The target is the tetrapyrrole biosynthesis glutamyl-tRNA reductase dimerisation domain-containing protein from the Parcubacteria group.

Target sequence: MPTQIEQDILKELGIDSLPPERQEEVLTAMTEAVLKRIILRLVETLADEKRTQLEEVGHSGDSAKISQFLADNIPNYEELVREEAVKFKKDMQIMVDGLLA

Starting nanobody, numbered sequentially along the chain: QVQLQESGGGTVQPGGSLKLSCSAAPEISSSIKVMGWFRQAPGQEREFVAGIQLLFGPTYYADSVKGRFTISRDNAMNAVYLQMNSVKAEDTAVYYCAAQTRDGLFIRTGEIDYWGQGTQVTVSS

Predicted starting complex, target first:
Amino acid sequence: MPTQIEQDILKELGIDSLPPERQEEVLTAMTEAVLKRIILRLVETLADEKRTQLEEVGHSGDSAKISQFLADNIPNYEELVREEAVKFKKDMQIMVDGLLA
Amino acid sequence: QVQLQESGGGTVQPGGSLKLSCSAAPEISSSIKVMGWFRQAPGQEREFVAGIQLLFGPTYYADSVKGRFTISRDNAMNAVYLQMNSVKAEDTAVYYCAAQTRDGLFIRTGEIDYWGQGTQVTVSS
């Protein structure tokens, strides 16, 4: 059973009437896309000399090291993540509306 | 082996506060991407309460707890907390910690890899 968050997102996108397997595909693709946009936003915020360090830490897969790196180098990174998630939601709604039209 | 360990449950008066903790065993902590809390009252289905994406920090809440509960994570990214404020009788339940290794912005029930054993929260006067 989808979580309340998943149900809210599906309803906001106007796809809650699609078959469950289609809903799952959209949620998966959306989640992957927003994470990539968040990473891009954070990379663009870093000074050039720090971007290589982020890639190395990111490849380690160690969330604590990545979080510490972001906190040390982008003190407001959680706020930037929140902003990007809001922007992505708006862009996704526009795209879904275009597809269903 | 216990992979997620909840603590902090107990009895609290209506309007009171309680803080739950969940720690991940070292052998799984680096693989966990999203964590959350679910709860189950007697005779009810287990329901979502709150979730957090560990690396980036976005949080999500069920409507029934918005403004009253806060999920947070520790700096080591191997524990999460649920601060329960302004508790009500309907918050009485066993609270379960859940962890997902597949990355995502929010916790997805079908992707949960680990569940805790649960901790009882009882709201009574």

All structures and binding outcomes here are computed, and none is measured.

## Mutant 1: P58L

With P58L in CDR2, predicted binding is stronger than for the starting nanobody, and this mutant becomes the current lead. The start has no reliable docked position, whereas L58 rests against target V81 and R82. Leucine probably offers this helix a larger nonpolar surface than proline does.

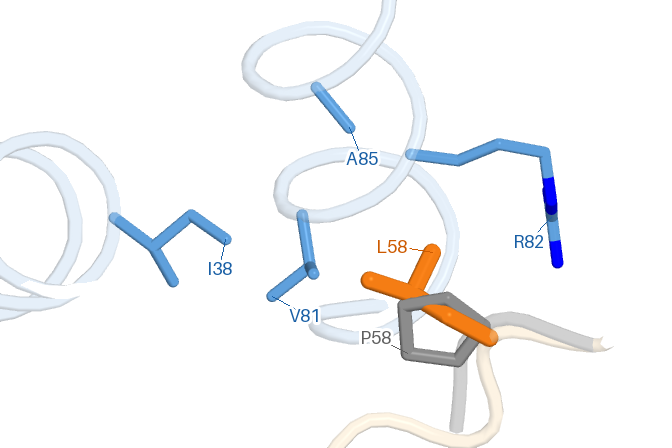
P58L near target I38, V81, R82 and A85, with the old side chain gray, the new one orange and target residues blue, as in all close-ups. In every panel, a dashed line is a polar contact in that particular model; the description keeps to bonds found in a majority of the models.

## Mutant 2: K33M

K33M in CDR1 lowers predicted affinity and is dropped. K33 only grazes target G61 and S63, yet with methionine the complex cannot be placed reliably. Lysine's charged tip may matter, but such light contact does not explain the loss.

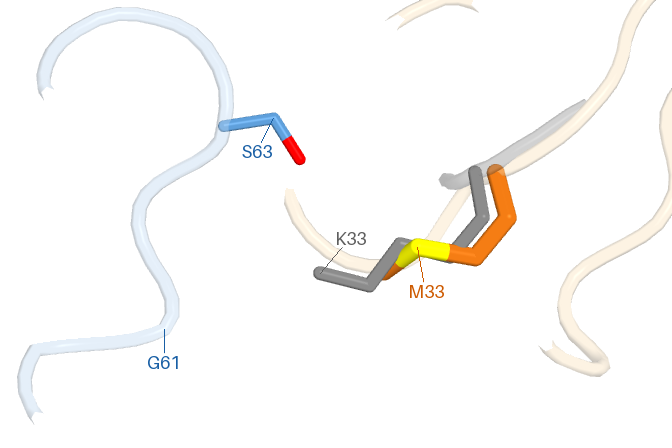
K33M beside target G61 and S63.

## Mutant 3: L105I

The CDR3 mutant L105I scores about level with the current lead and is not kept. Leucine meets target T31, V34 and L35, while isoleucine retains V34 and L35. The T31 contact seems dispensable here.

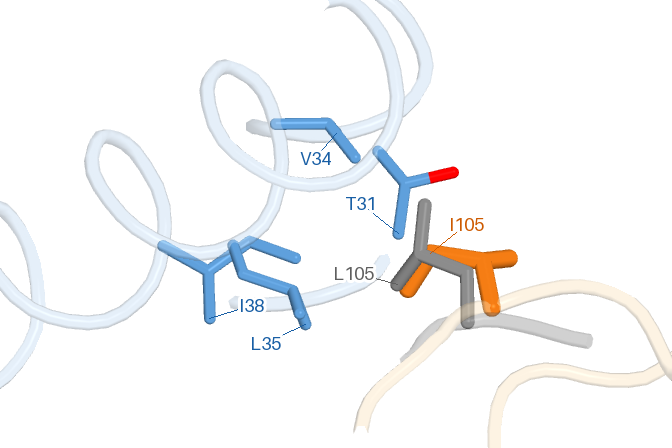
L105I with target T31, V34, L35 and I38.

## Mutant 4: I32L+F56M

Predicted binding is weaker for I32L+F56M, so the current lead stays. In CDR1, I32 only brushes target S63, while F56 in CDR2 sits among target L35, I38, L42 and V81. The mutant has no dependable binding mode. Flexible methionine may fill that hydrophobic patch less well, though either mutation could be responsible.

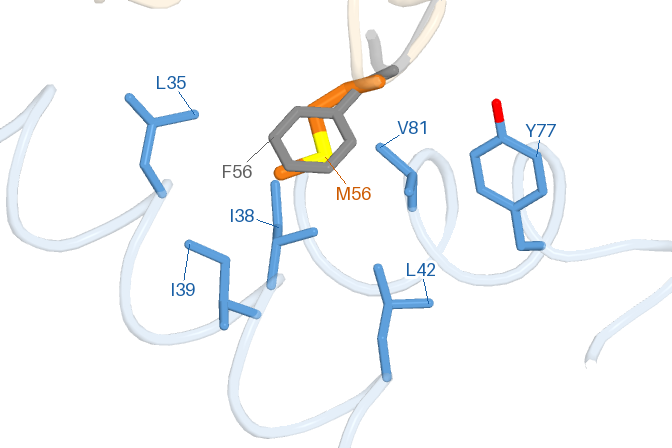
F56M among target L35, I38, I39, L42, Y77 and V81.

## Mutant 5: F106V

F106V in CDR3 scores below the current lead and is discarded. F106 lies against target I5 and I9, and with valine the docking becomes uncertain. The shorter side chain probably cannot cover these isoleucines.

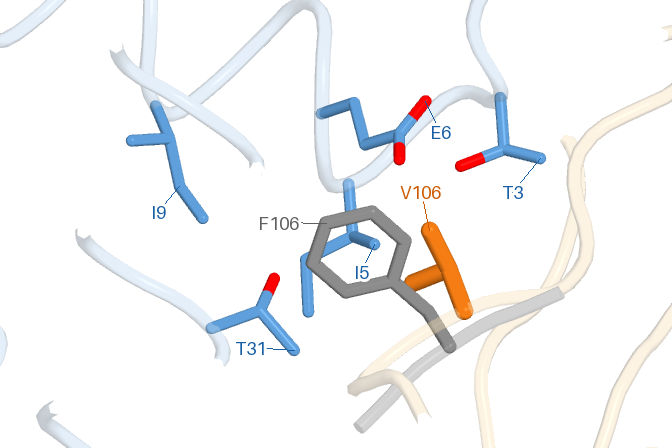
F106V near target T3, I5, E6, I9 and T31.

## Mutant 6: L55V

Predicted affinity rises with L55V in CDR2, making this the current lead. L55 contacts target I66 and S67; valine contacts S63 and I66 and preserves the backbone hydrogen bond to target Y77. Binder I32 also gains a backbone hydrogen bond to target S63. The smaller side chain may let the loops settle closer.

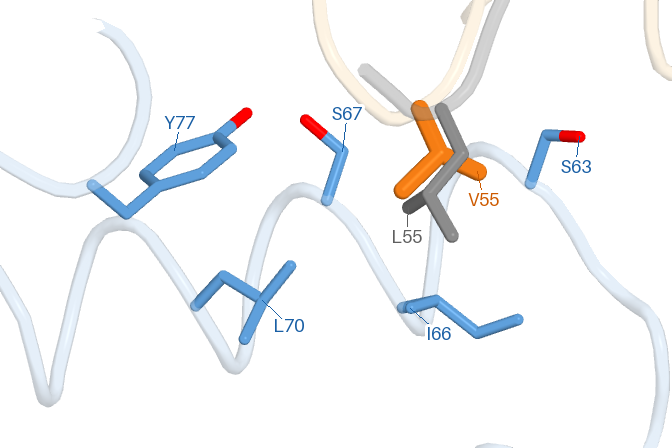
L55V with target S63, I66, S67, L70 and Y77.

## Mutant 7: L58F+L105I

L58F+L105I makes predicted binding much weaker, and neither mutation is kept. F58 holds target V81 and reaches A85 but loses R82, while position 105 still meets target V34 and L35. Binder F56 gains target L42 and L70, and binder M77 leaves target S63. L105I alone was neutral earlier, which casts suspicion on F58, but the background has changed and these shifts hardly explain so large a drop.

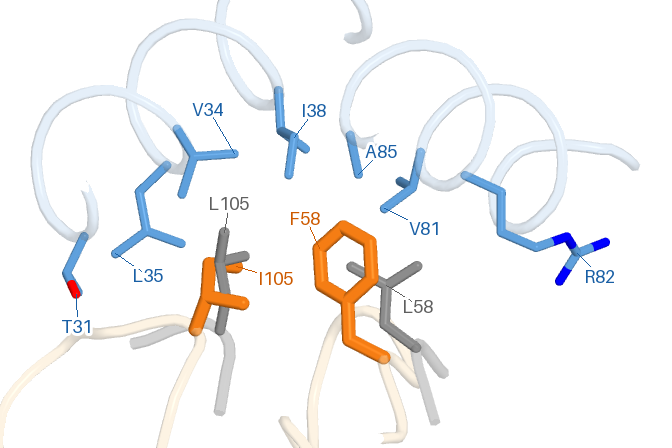
L58F and L105I with target T31, V34, L35, I38, V81, R82 and A85.

## Mutant 8: F56E+Y60W

The CDR2 pair F56E+Y60W scores far below the current lead and is dropped. Before the change, F56 contacts target I38 and V81, and Y60 contacts target I5; afterwards no reliable complex emerges. Burying a carboxylate in a hydrophobic patch is probably costly, although the bulkier tryptophan may contribute.

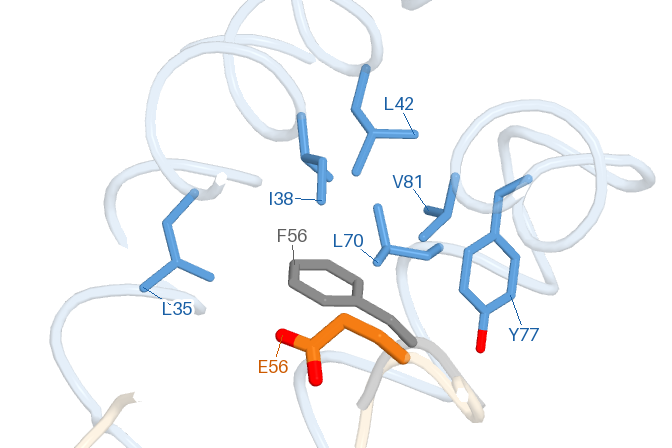
F56E laid onto the earlier design's pose, with target L35, I38, L42, L70, Y77 and V81.

## Mutant 9: G57R+L58Y

G57R+L58Y in CDR2 gives stronger predicted binding and becomes the current lead. G57 scarcely reaches target E78, whereas arginine lies along it and forms a salt bridge. Y58 keeps target V81 and R82 and adds A85, and binder F56 gains target L42.

Framework R73 gives up its own salt bridge to E78, instead hydrogen bonding to target S63 and touching A64. Binder I32 and K33 lose their hydrogen bonds to target S63 and G61, respectively. Charge pairing and wider helix coverage could both help, but this mutant cannot separate them.

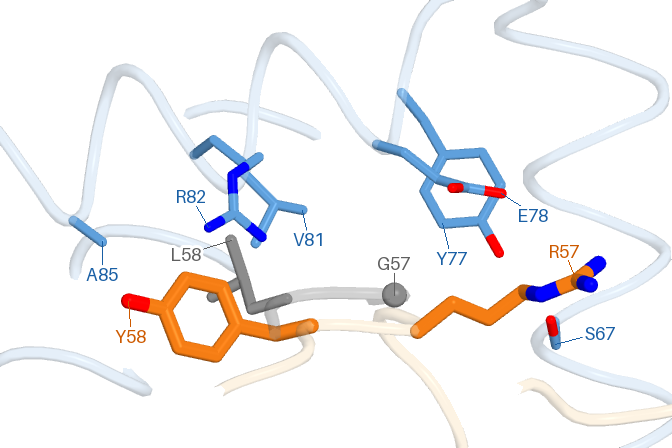
G57R and L58Y with target S67, Y77, E78, V81, R82 and A85.

## Mutant 10: L105I

On this background, L105I lowers predicted affinity and is not adopted. L105 now contacts target V34 and I38, while isoleucine meets V34 and L35. Losing I38 may be the cost, which would fit the neutral result in mutant 3, where leucine had no such contact to lose.

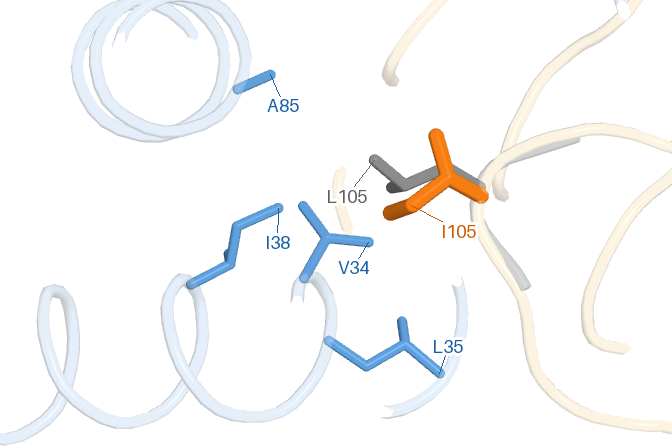
L105I near target V34, L35, I38 and A85.

## Mutant 11: G110S+E111Y

G110S+E111Y in CDR3 scores above the current lead and replaces it. Neither original residue has a lasting target contact; S110 now skims target E24, and Y111 skims T28. Framework F48 gains target T3, while binder Y60 loses target I5. These light contacts explain little. Removing a negative charge near an acidic surface, or stiffening the loop by replacing glycine, may contribute.

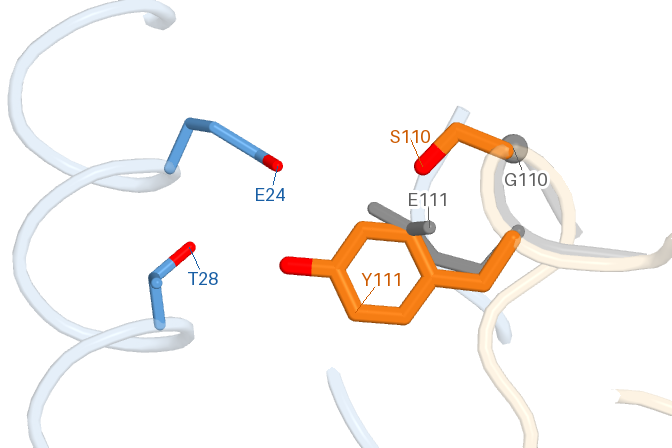
G110S and E111Y beside target E24 and T28.

## Mutant 12: F56V

Predicted binding is essentially unchanged by F56V, and the current lead keeps phenylalanine. Valine retains target L35, I38 and V81 but not L42. Binder V55 loses its backbone hydrogen bond to target Y77, while binder K33 gains a hydrogen bond to the backbone of target G61. Binder Q53 and R57 pick up packing against target L35 and Y77, respectively. These gains may offset the losses, and a ring appears unnecessary here.

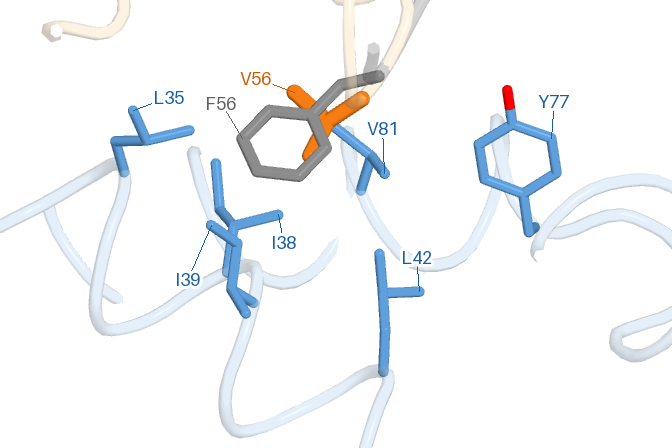
F56V among target L35, I38, I39, L42, Y77 and V81.

## Mutant 13: K33M+Y58L

For K33M+Y58L, predicted affinity is lower, so both mutations are set aside. M33 presses on target G61 more than lysine does, but L58 keeps only target V81 and R82, losing A85. Binder L105 also loses target I38. Binder S30, I32 and Y60 gain contacts with target D62, S63 and I5, respectively, apparently without compensating. Either mutation could carry the cost.

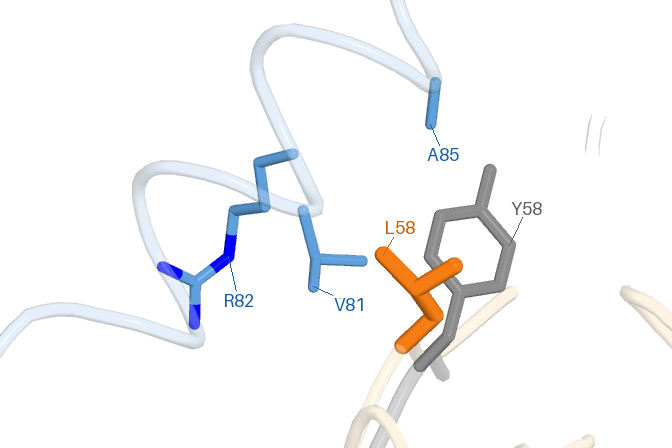
Y58L with target V81, R82 and A85.

## Mutant 14: D103A+I107T

D103A+I107T in CDR3 weakens predicted binding sharply and is discarded. D103 lies against target L35, and I107 only grazes target T3 and E6; the mutant cannot be docked with confidence. Such modest contacts do not account for the drop, so one or both residues may support the loop's shape.

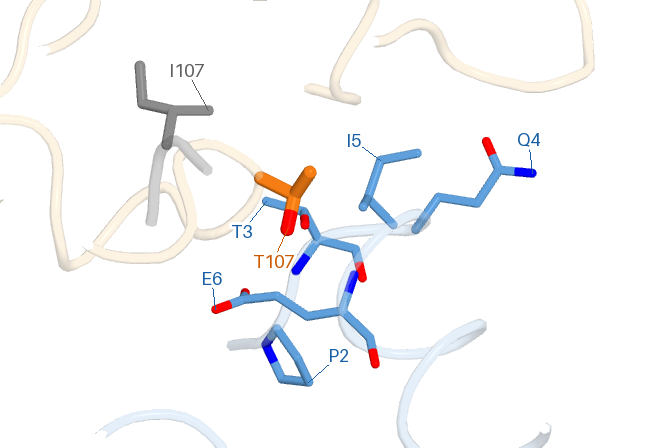
I107T laid onto the earlier design's pose, near target P2, T3, Q4, I5 and E6.

## Mutant 15: Y58L

Y58L alone scores below the current lead, which keeps tyrosine. Leucine again holds target V81 and R82 but misses A85. In CDR3, D103 loses target L35, and L105 moves from target I38 to L35, while binder S30 and Y60 gain target D62 and I5. This isolates a benefit of tyrosine, probably from spanning more of the helix.

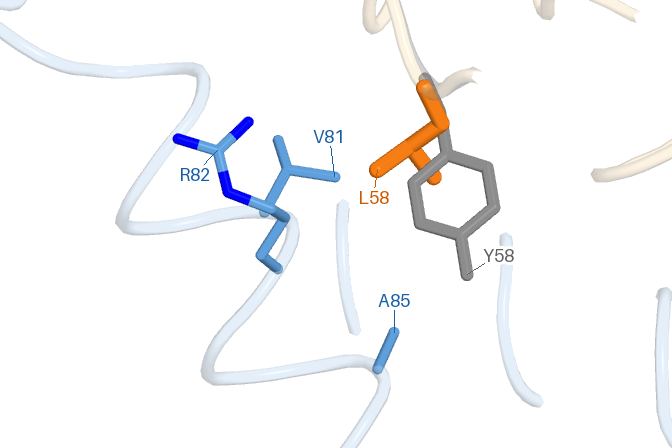
Y58L beside target V81, R82 and A85.

## Mutant 16: V55P+R57Y

With V55P+R57Y, predicted affinity is much lower, and the current lead stands. P55 keeps target S63 and I66 and adds S67, but its backbone hydrogen bond moves from target Y77 to S67. Y57 touches target S67 and E78 without arginine's salt bridge to E78 or hydrogen bond to Y77.

Binder Y58, R73 and D103 lose target R82, A64 and L35, respectively, though binder F56 and Y60 gain target L70 and I5. The missing charge and proline's backbone constraint are both plausible causes.

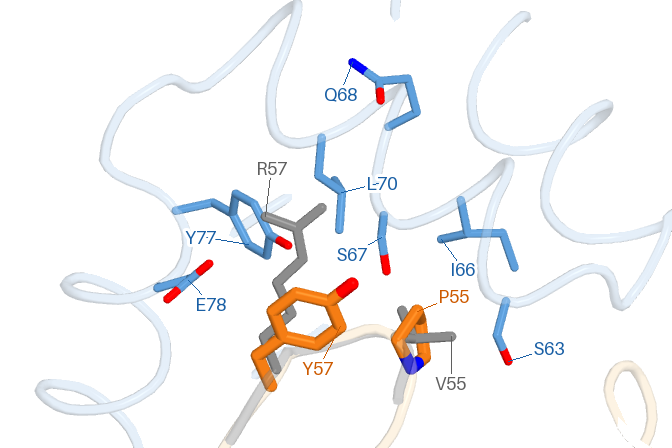
V55P and R57Y with target S63, I66, S67, Q68, L70, Y77 and E78.

## Mutant 17: R108Y

Predicted binding weakens with R108Y in CDR3, and it is not kept. Both residues lie against target E6 and L27, but only arginine forms salt bridges with E6 and E24 and a hydrogen bond to T28. Binder F48 also loses target T3, while binder V55 gains a backbone hydrogen bond to target S67. This acidic site appears to need a positive charge as well as packing.

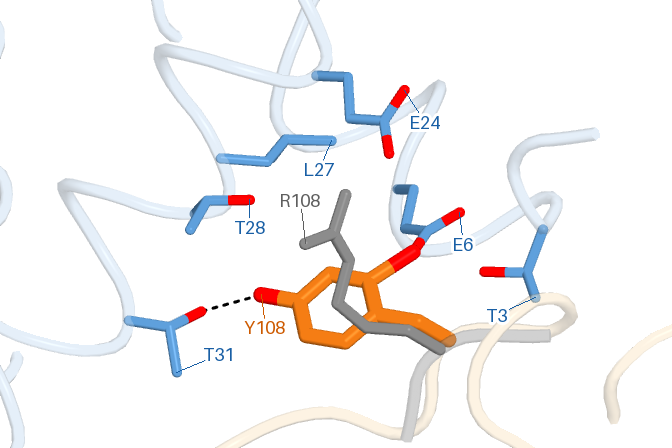
R108Y with target T3, E6, E24, L27, T28 and T31.

## What the predictions favor

The best design overall is mutant 11, carrying L55V, G57R, P58Y, G110S and E111Y. Its modelled interface is confident, and its predicted binding is far stronger than the start's.

Final sequence: QVQLQESGGGTVQPGGSLKLSCSAAPEISSSIKVMGWFRQAPGQEREFVAGIQLVFRYTYYADSVKGRFTISRDNAMNAVYLQMNSVKAEDTAVYYCAAQTRDGLFIRTSYIDYWGQGTQVTVSS

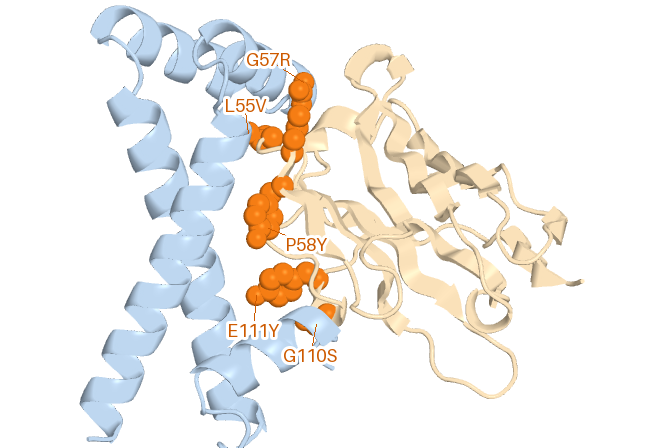
The final complex, with the target pale blue, the binder pale orange and side chains that differ from the start as orange spheres.

CDR2 and CDR3 carry most of the interface. The predictions favor compact valine at binder position 55 against target S63 and I66, and a hydrophobic residue at 56, phenylalanine or valine, against target L35, I38 and V81. Tyrosine suits 58, spanning target V81, R82 and A85. In CDR3, they favor L105 against target V34 and I38, and large, nonpolar F106 over target I5 and I9.

Arginines suit the acidic sites: binder R108 pairs with target E6 and E24, and binder R57, tested only alongside other mutations, with target E78. Binder S110 and Y111 are favored as a pair. The framework adds support, with F48 on target T3 and I5, D63 at target Q4, R73 at target S63 and A64, and N75 at target A64 and S67.

The predictions argue against shrinking binder 58 or 106, removing the charge at 108, methionine at 33, and isoleucine at 105 once leucine reaches target I38. The largest predicted losses come from L58F+L105I, F56E+Y60W, D103A+I107T and V55P+R57Y, which are best avoided as combinations, since the blame within each pair is unresolved.